# Mutating a minibinder against a Thiotrichaceae PilZ domain protein

The target was a PilZ domain-containing protein from Thiotrichaceae, and the sequence used may represent a single domain of it.

Target sequence: MENEYPPRPPRKELLFYLNILDEKTHEPLGHLVNLSNEGMMIIITDKLSAFQKGQVKNVSLQLPDFDEFTKKFINLQVEIRWMKPDINPTLYRIGCYFVEINSDDLPIIKQVQDVLGF

Starting binder, 93 residues: SILKKFERIGNYIFDKYVAIYKKHKGDVEELAKDFNENYEKLQKALKKYRDDQSDENLEELKKIFFKYQNKFVEIVEEVEQKEAKREEKKKKQ

In silico complex, binder last:
């Protein structure tokens, strides 16, 4: 029985919600609301049919205009793990795990947490 | 400091709001009124925490800050929806 996985890091709530875009079209998909090194949660308004549990999506995360960030975007591959309505009935929460992150971008994920996370 | 982080990011949100409002005010007028009410509440909560950095005032500041941010997201989403609609019309002509 192999239940000795390391605990998942707690996600940090972001003080500024970053845009999540379709990687190919750059169409807005939603907003990043919390983040860890292993996953993220986004909010969306009404495009729930575009998301399915188990789906793998390629997305771009738009970075803020702060001196700490030299890139404007990073690309992420994520798996949709769950979808729930938000307390605000016009919004839905989508929970994701990272499937693949460019190794050069992992420090940027940590930096987003440090600069914007709480 | 925690206070400086809230101030920096709160100001960043406000600056982005001002840019959006200048360009799209006809699309977001009601949402903008609500956003500005929450900005004023944020300024009061920041002052209160600045004057007395208790755990109670921090918790109040956190709640008010996240509400302020959520109101900004509502504005962004409204503009994106309307702007995408206009861009689609331009491509069809």
């Amino acid at each position: 029985m192999e239940n000795e996985y390391p605990p998942r890091p707690p996600r940090k709530e972001l003080l500024f919600y970053l845009n999540i875009l379709d990687e190919k079209t750059h169409e807005p998909l939603g907003h990043l609301v919390n983040l860890s090194n292993e996953g993220m949660m986004i909010i969306i308004t009404d495009k729930l049919s575009a998301f399915q549990k188990g789906q793998v999506k390629n997305v771009s995360l738009q970075l803020p205009d702060f001196d700490e960030f030299t890139k404007k975007f990073i690309n992420l591959q994520v798996e949709i793990r769950w979808m729930k309505p938000d307390i605000n009935p016009t919004l839905y929460r989508i929970g994701c795990y990272f499937v693949e992150i460019n190794s050069d971008d992992l420090p940027i994920i940590k930096q987003v947490q440090d600069v914007l996370g709480f | 400091s925690i206070l400086k982080k809230f101030e920096r990011i709160g100001n960043y949100i406000f600056d982005k709001y001002v840019a959006i409002y200048k360009k799209h005010k006809g699309d977001v007028e009601e949402l903008a009124k609500d956003f500005n009410e929450n900005y004023e509440k944020l300024q009061k909560a920041l002052k209160k925490y600045r004057d007395d950095q208790s755990d109670e005032n921090l918790e109040e500041l956190k709640k008010i800050f996240f509400k302020y941010q959520n109101k900004f997201v509502e504005i962004v989403e409204e503009v994106e929806q309307k702007e995408a609609k206009r861009e689609e019309k331009k491509k069809k002509q």

The site centered on a target loop bearing the hydrophobic residues L15, F16 and Y17. Around it lay the P64–E68 loop, the terminal D114–F118 segment, and a patch containing H31 and T45. The binder met this surface with two helices.

All structures and effects on binding described here came from computer prediction, not from laboratory testing. Each step mutated the current lead, the best design so far, and was compared with it.

## Helix 2 near target Y17 and H31

In step 1, binder mutation V73L appeared beneficial to predicted binding. Valine had rested against target Y17, whereas leucine lay against target H31. Its extra reach probably suited this neighboring surface while keeping the contact nonpolar. The variant became the current lead.

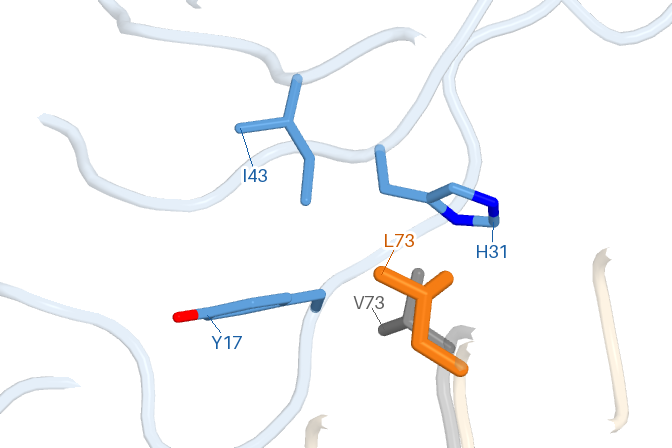
V73L beside target Y17, H31 and I43, with the old side chain gray, the new one orange and target residues blue. These views use one predicted model apiece and draw its polar contacts as dashes; only those that persist from model to model count as bonds in the text.

## Helix 1 and the target's P64–E68 loop

Step 2 made two changes to the binder, R8N and K16F. The predicted outcome was a steep decline, with no reliable binding arrangement. Binder R8 had lain against target F66 and formed a salt bridge with target E68, while binder K16 had paired with target D65. Removing both positive charges facing this acidic loop may have been responsible, and the pair was discarded.

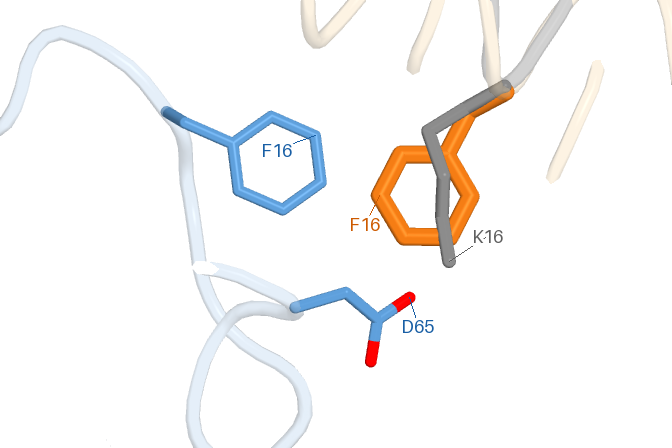
K16F near target F16 and D65, with the variant overlaid on the earlier design's pose.

With Y12Q and L58Y in step 3, the binder was expected to engage the target far less well. Binder Y12 had contacted target F16, P64, D65 and F66 and hydrogen-bonded to the D65 backbone; glutamine retained only F66. Position 58, on helix 2, grazed target F118 before and after. Losing the broad aromatic ring was the likelier cause, although it was not isolated. Neither mutation was kept.

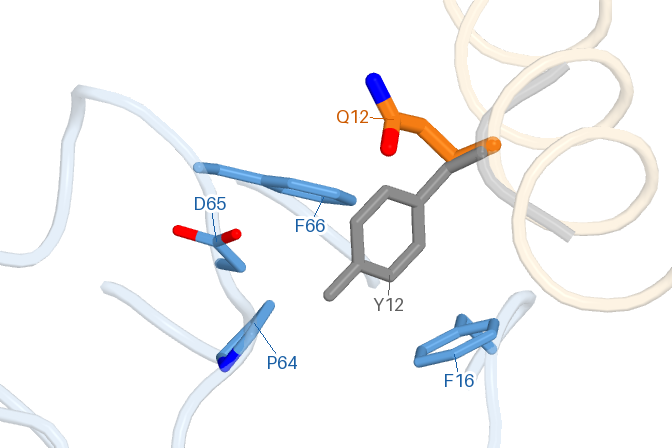
Y12Q among target F16, P64, D65 and F66.

When K16F was modeled alone in step 4, the complex was destabilized. Phenylalanine traded the salt bridge with target D65 for contact with target F16, and binder Y12 stopped packing against target P64 and D65. The charge pair seemed more useful here than added hydrophobic surface, and lysine stayed. The milder loss suggested that R8N had contributed in step 2.

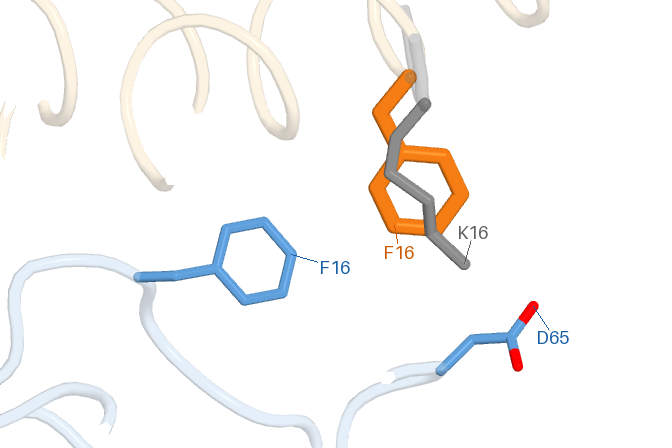
K16F beside target F16 and D65.

## The hydrophobic patch and a binder loop

In step 5, with I2E and F72Y in place, the binder was predicted to bind about equally well. Glutamate at position 2 made fuller contact with target F118, as did binder L58. Tyrosine at 72 lay against target F16 just as phenylalanine had, consistent with their shared aromatic ring. The current lead was retained.

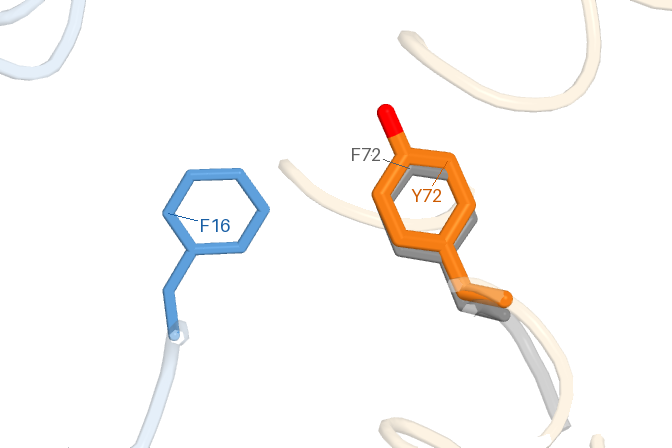
F72Y next to target F16.

Q53P, in step 6, appeared inconsequential for modeled binding. Neither residue at this binder loop position made a lasting target contact, and the loop apparently accommodated proline's restricted backbone. The mutation was not adopted.

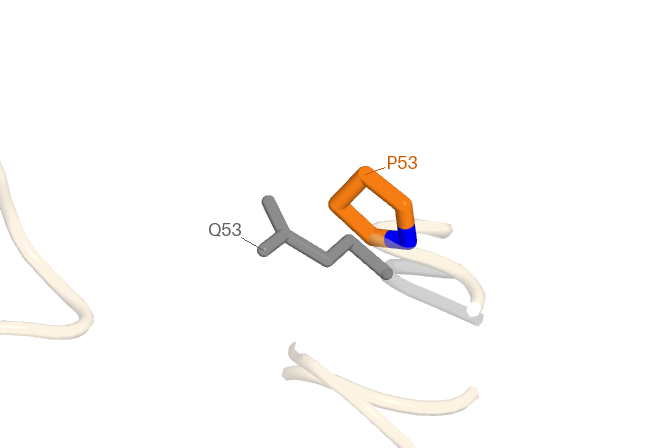
Q53P in a binder loop, with no target residue near enough to draw.

## Helix 2 along the target surface

Step 7 introduced Q69R into the binder, and the computed outcome was a large decline. Glutamine had hydrogen-bonded to the backbone of target L15, F16 and Y17. Arginine instead bonded to target Y17 and the L14 backbone, gained a salt bridge with E13, and lost contact with F16. A long, charged side chain probably fitted poorly so close to this hydrophobic loop, despite its new partners. Glutamine was kept.

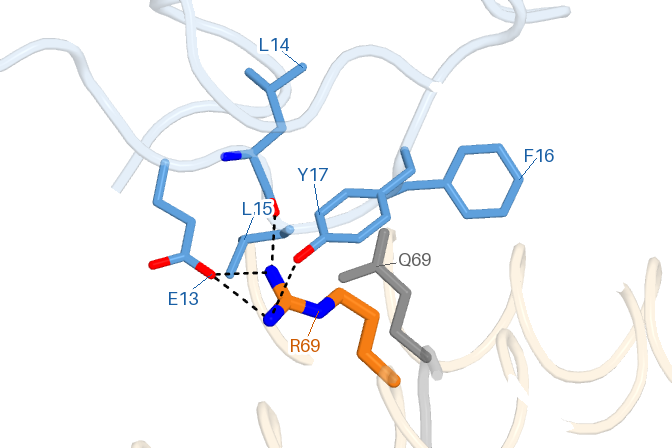
Q69R beside target E13, L14, L15, F16 and Y17.

Once the binder took on E80R in step 8, its predicted engagement was enhanced. Glutamate had only brushed target P28. Arginine rested against P28, hydrogen-bonded to target T45 and formed a salt bridge with D46, although it also approached the positive K47. Better packing, or removal of a negative charge near D46, could have explained the gain. This variant became the current lead.

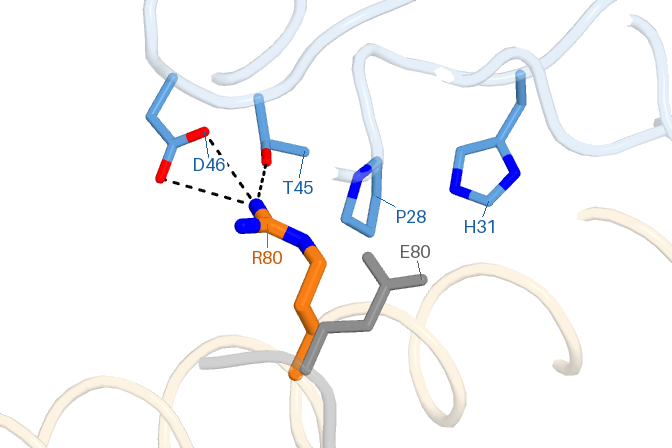
E80R near target P28, H31, T45 and D46.

When I2T and F65H were modeled together in step 9, the complex was stabilized. Binder T2 settled against target F118, which isoleucine had scarcely reached. H65 preserved the contact with target L15 and added a hydrogen bond to its backbone, something a phenylalanine side chain cannot provide. Binder F66 also gained contact with target L14. The benefit could not be assigned to either mutation, and both entered the current lead.

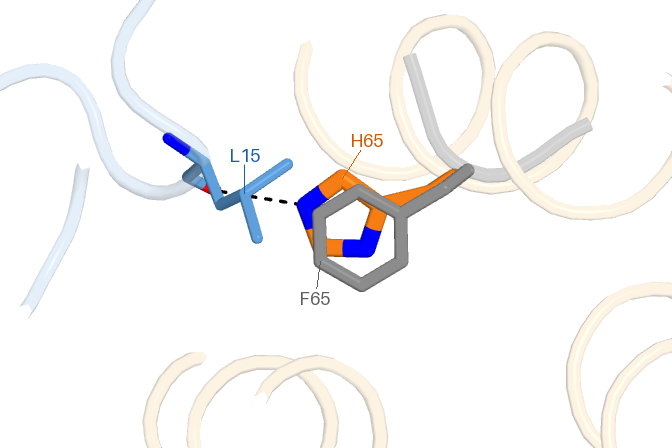
F65H beside target L15.

In step 10, a binder carrying K62R and Q69N was expected to bind about as well as the current lead. Arginine lay against target F118 as lysine had. The shorter asparagine lost glutamine's backbone hydrogen bonds and only skimmed target L15, F16 and Y17. Unless K62R compensated, those bonds were dispensable, pointing to bulk or charge as the problem in step 7. Neither mutation was carried forward.

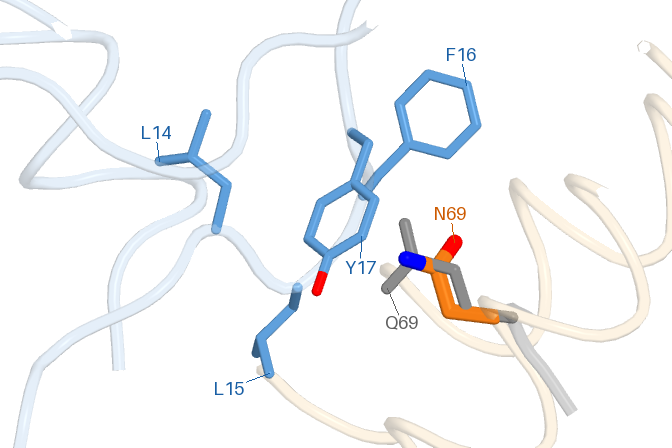
Q69N facing target L14, L15, F16 and Y17.

The step 11 pair, H65F and F66L, appeared detrimental to predicted binding. Restoring phenylalanine at binder position 65 removed the hydrogen bond to the target L15 backbone. Binder F66 had covered target E13, L14 and L15, whereas leucine contacted F118 instead, and binder L58 lost its packing there. Either mutation could have loosened the hold on the central loop, and both were dropped.

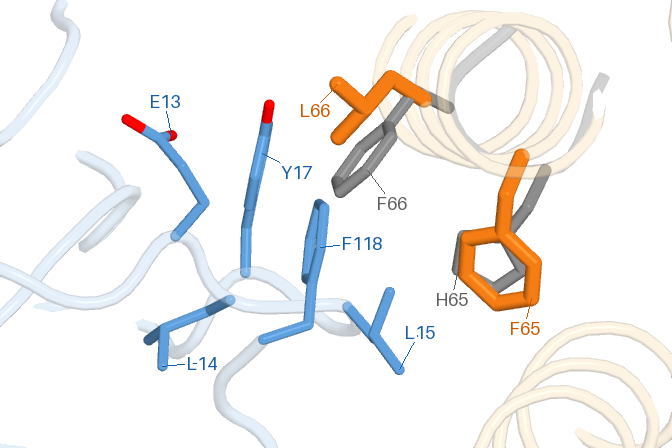
H65F and F66L with target E13, L14, L15, Y17 and F118.

## Around target F118 and T45

Step 12 changed the binder by F6I, with essentially no change in computed binding. Isoleucine touched target L15 and F118 just as phenylalanine had, suggesting that hydrophobic bulk sufficed without an aromatic ring. The current lead kept F6.

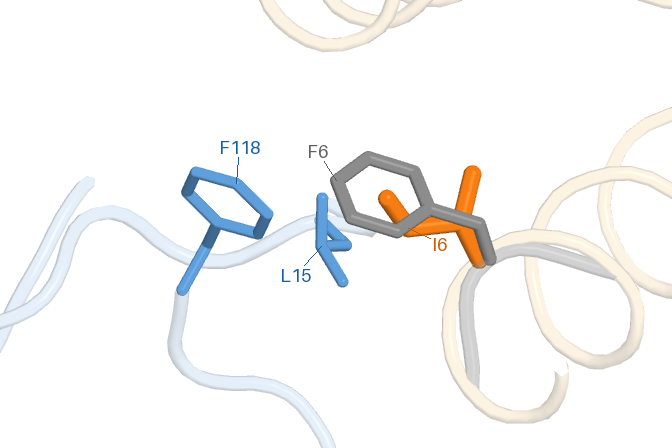
F6I with target L15 and F118.

With R80I in step 13, the binder's predicted engagement was preserved. Isoleucine kept the contact with target P28 but gave up the T45 hydrogen bond and D46 salt bridge, while also removing the like-charge approach to K47. The gain in step 8 may therefore have come from what arginine and isoleucine shared: packing against P28 and no negative charge. Arginine remained.

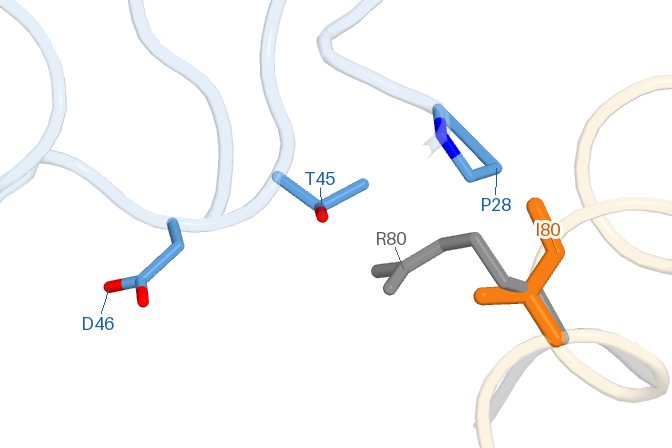
R80I near target P28, T45 and D46.

When Q81E was modeled in step 14, the complex was largely unaffected. Binder Q81 had made only a glancing contact with target T45, and glutamate made no persistent contact. This peripheral position seemed to contribute little, and the current lead stood.

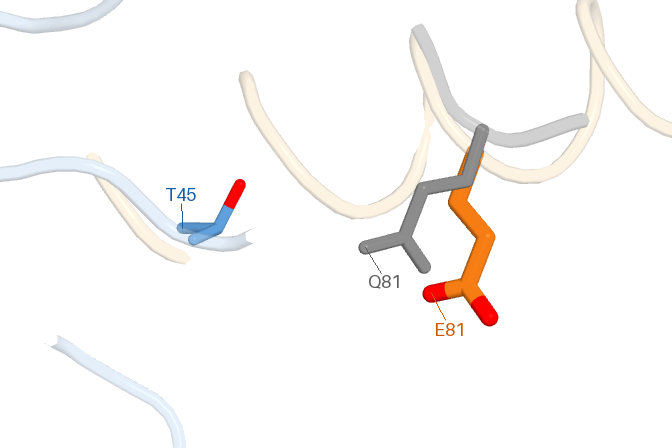
Q81E near target T45.

## Along helix 1

In step 15, with K5W and R8W in place, the binder was predicted to bind far worse, and no dependable pose emerged. Binder K5 had contacted target L15 and hydrogen-bonded to the backbone of D114 and G117, while R8 had paired with target E68. Bulky, neutral tryptophans were probably poor substitutes for these flexible, positive side chains, though their separate effects were unresolved. The pair was discarded.

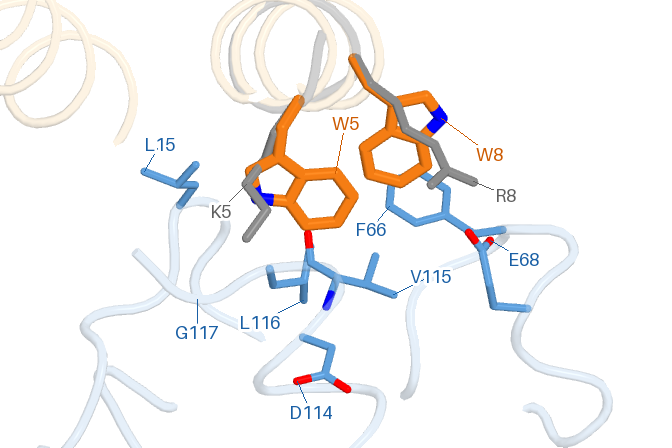
K5W and R8W overlaid on the earlier design's pose, with target L15, F66, E68 and D114–G117.

Y12I, in step 16, appeared unfavorable for modeled binding and was not kept. Like glutamine earlier, isoleucine contacted only target F66, losing F16, P64 and D65 along with the backbone hydrogen bond. Binder R8, I9 and F72 also lost packing against target F66, L116 and F16, respectively. Hydrophobicity alone thus seemed unable to replace tyrosine's reach and hydroxyl group.

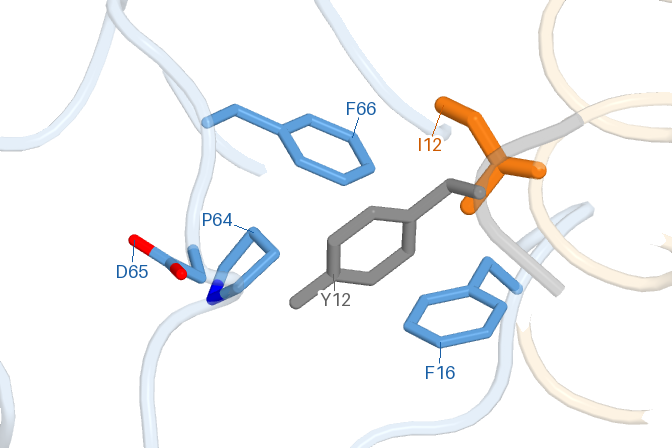
Y12I among target F16, P64, D65 and F66.

Step 17 applied K5R to the binder, and the predicted outcome was little change. Arginine retained the hydrogen bonds to the target D114 and G117 backbone and added one to V115, but lost contact with L15. Either positive side chain appeared to suit the backbone carbonyls at the end of this target helix. Lysine stayed.

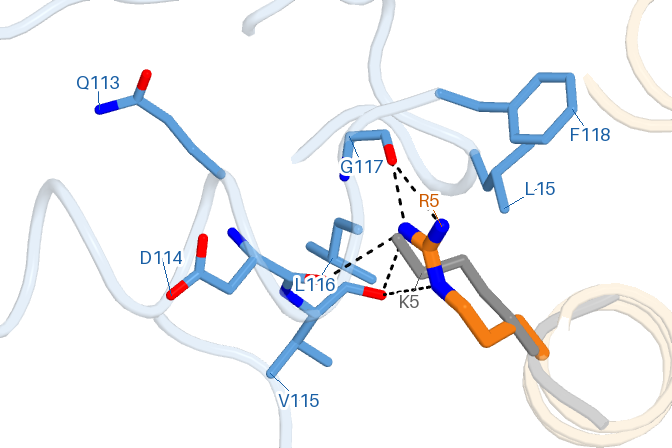
K5R with target L15 and Q113–F118.

With A32S and N36L in step 18, the binder's computed engagement was about the same. Neither helix 1 position contacted the target consistently before or after mutation, which probably explained the indifference. Neither change was adopted.

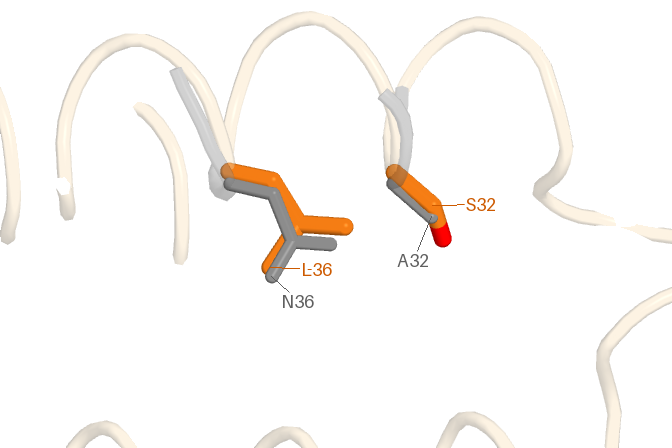
A32S and N36L, with no target residue near enough to draw.

## The final design and its interface

The best design was the one reached in step 9, carrying I2T, F65H, V73L and E80R. It was predicted to bind far better than the starting binder, with a confidently modeled interface.

Final sequence: STLKKFERIGNYIFDKYVAIYKKHKGDVEELAKDFNENYEKLQKALKKYRDDQSDENLEELKKIHFKYQNKFLEIVEEVRQKEAKREEKKKKQ

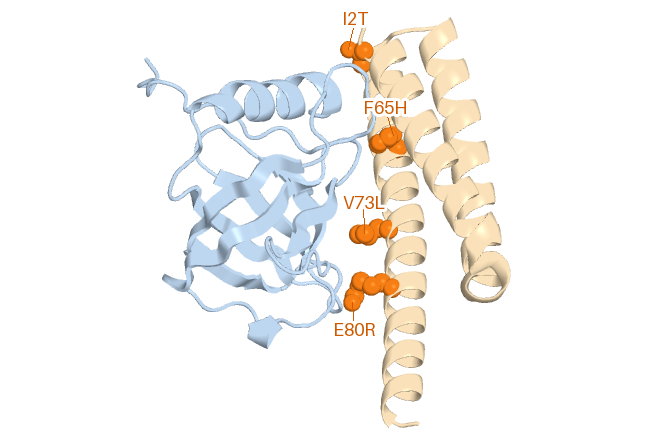
The final complex, with the target pale blue, the binder pale orange and side chains differing from the start as orange spheres.

The predictions favored a binder that surrounded target L15 and F16 with hydrophobic side chains, supplied by binder F6, I9, I13, F66 and F72, with isoleucine also acceptable at 6. Binder Y12 appeared especially important, spanning target F16 and the P64–F66 stretch as neither glutamine nor isoleucine did. Positive residues were favored at binder positions 8 and 16, facing the acidic loop, and lysine or arginine suited position 5, facing the target's terminal backbone.

On helix 2, the models favored leucine at 73 against target H31, and arginine or isoleucine at 80 against target P28. Histidine at 65, bonded to the target L15 backbone, was favored in combination with T2. Position 69 accommodated a neutral amide, either glutamine or, alongside K62R, asparagine.

The predictions argued against arginine at binder position 69, smaller residues at 12, phenylalanine at 16, paired tryptophans at 5 and 8, and H65F combined with F66L. The changes tried at positions 32, 36, 53 and 81, which had little or no target contact, offered no predicted benefit.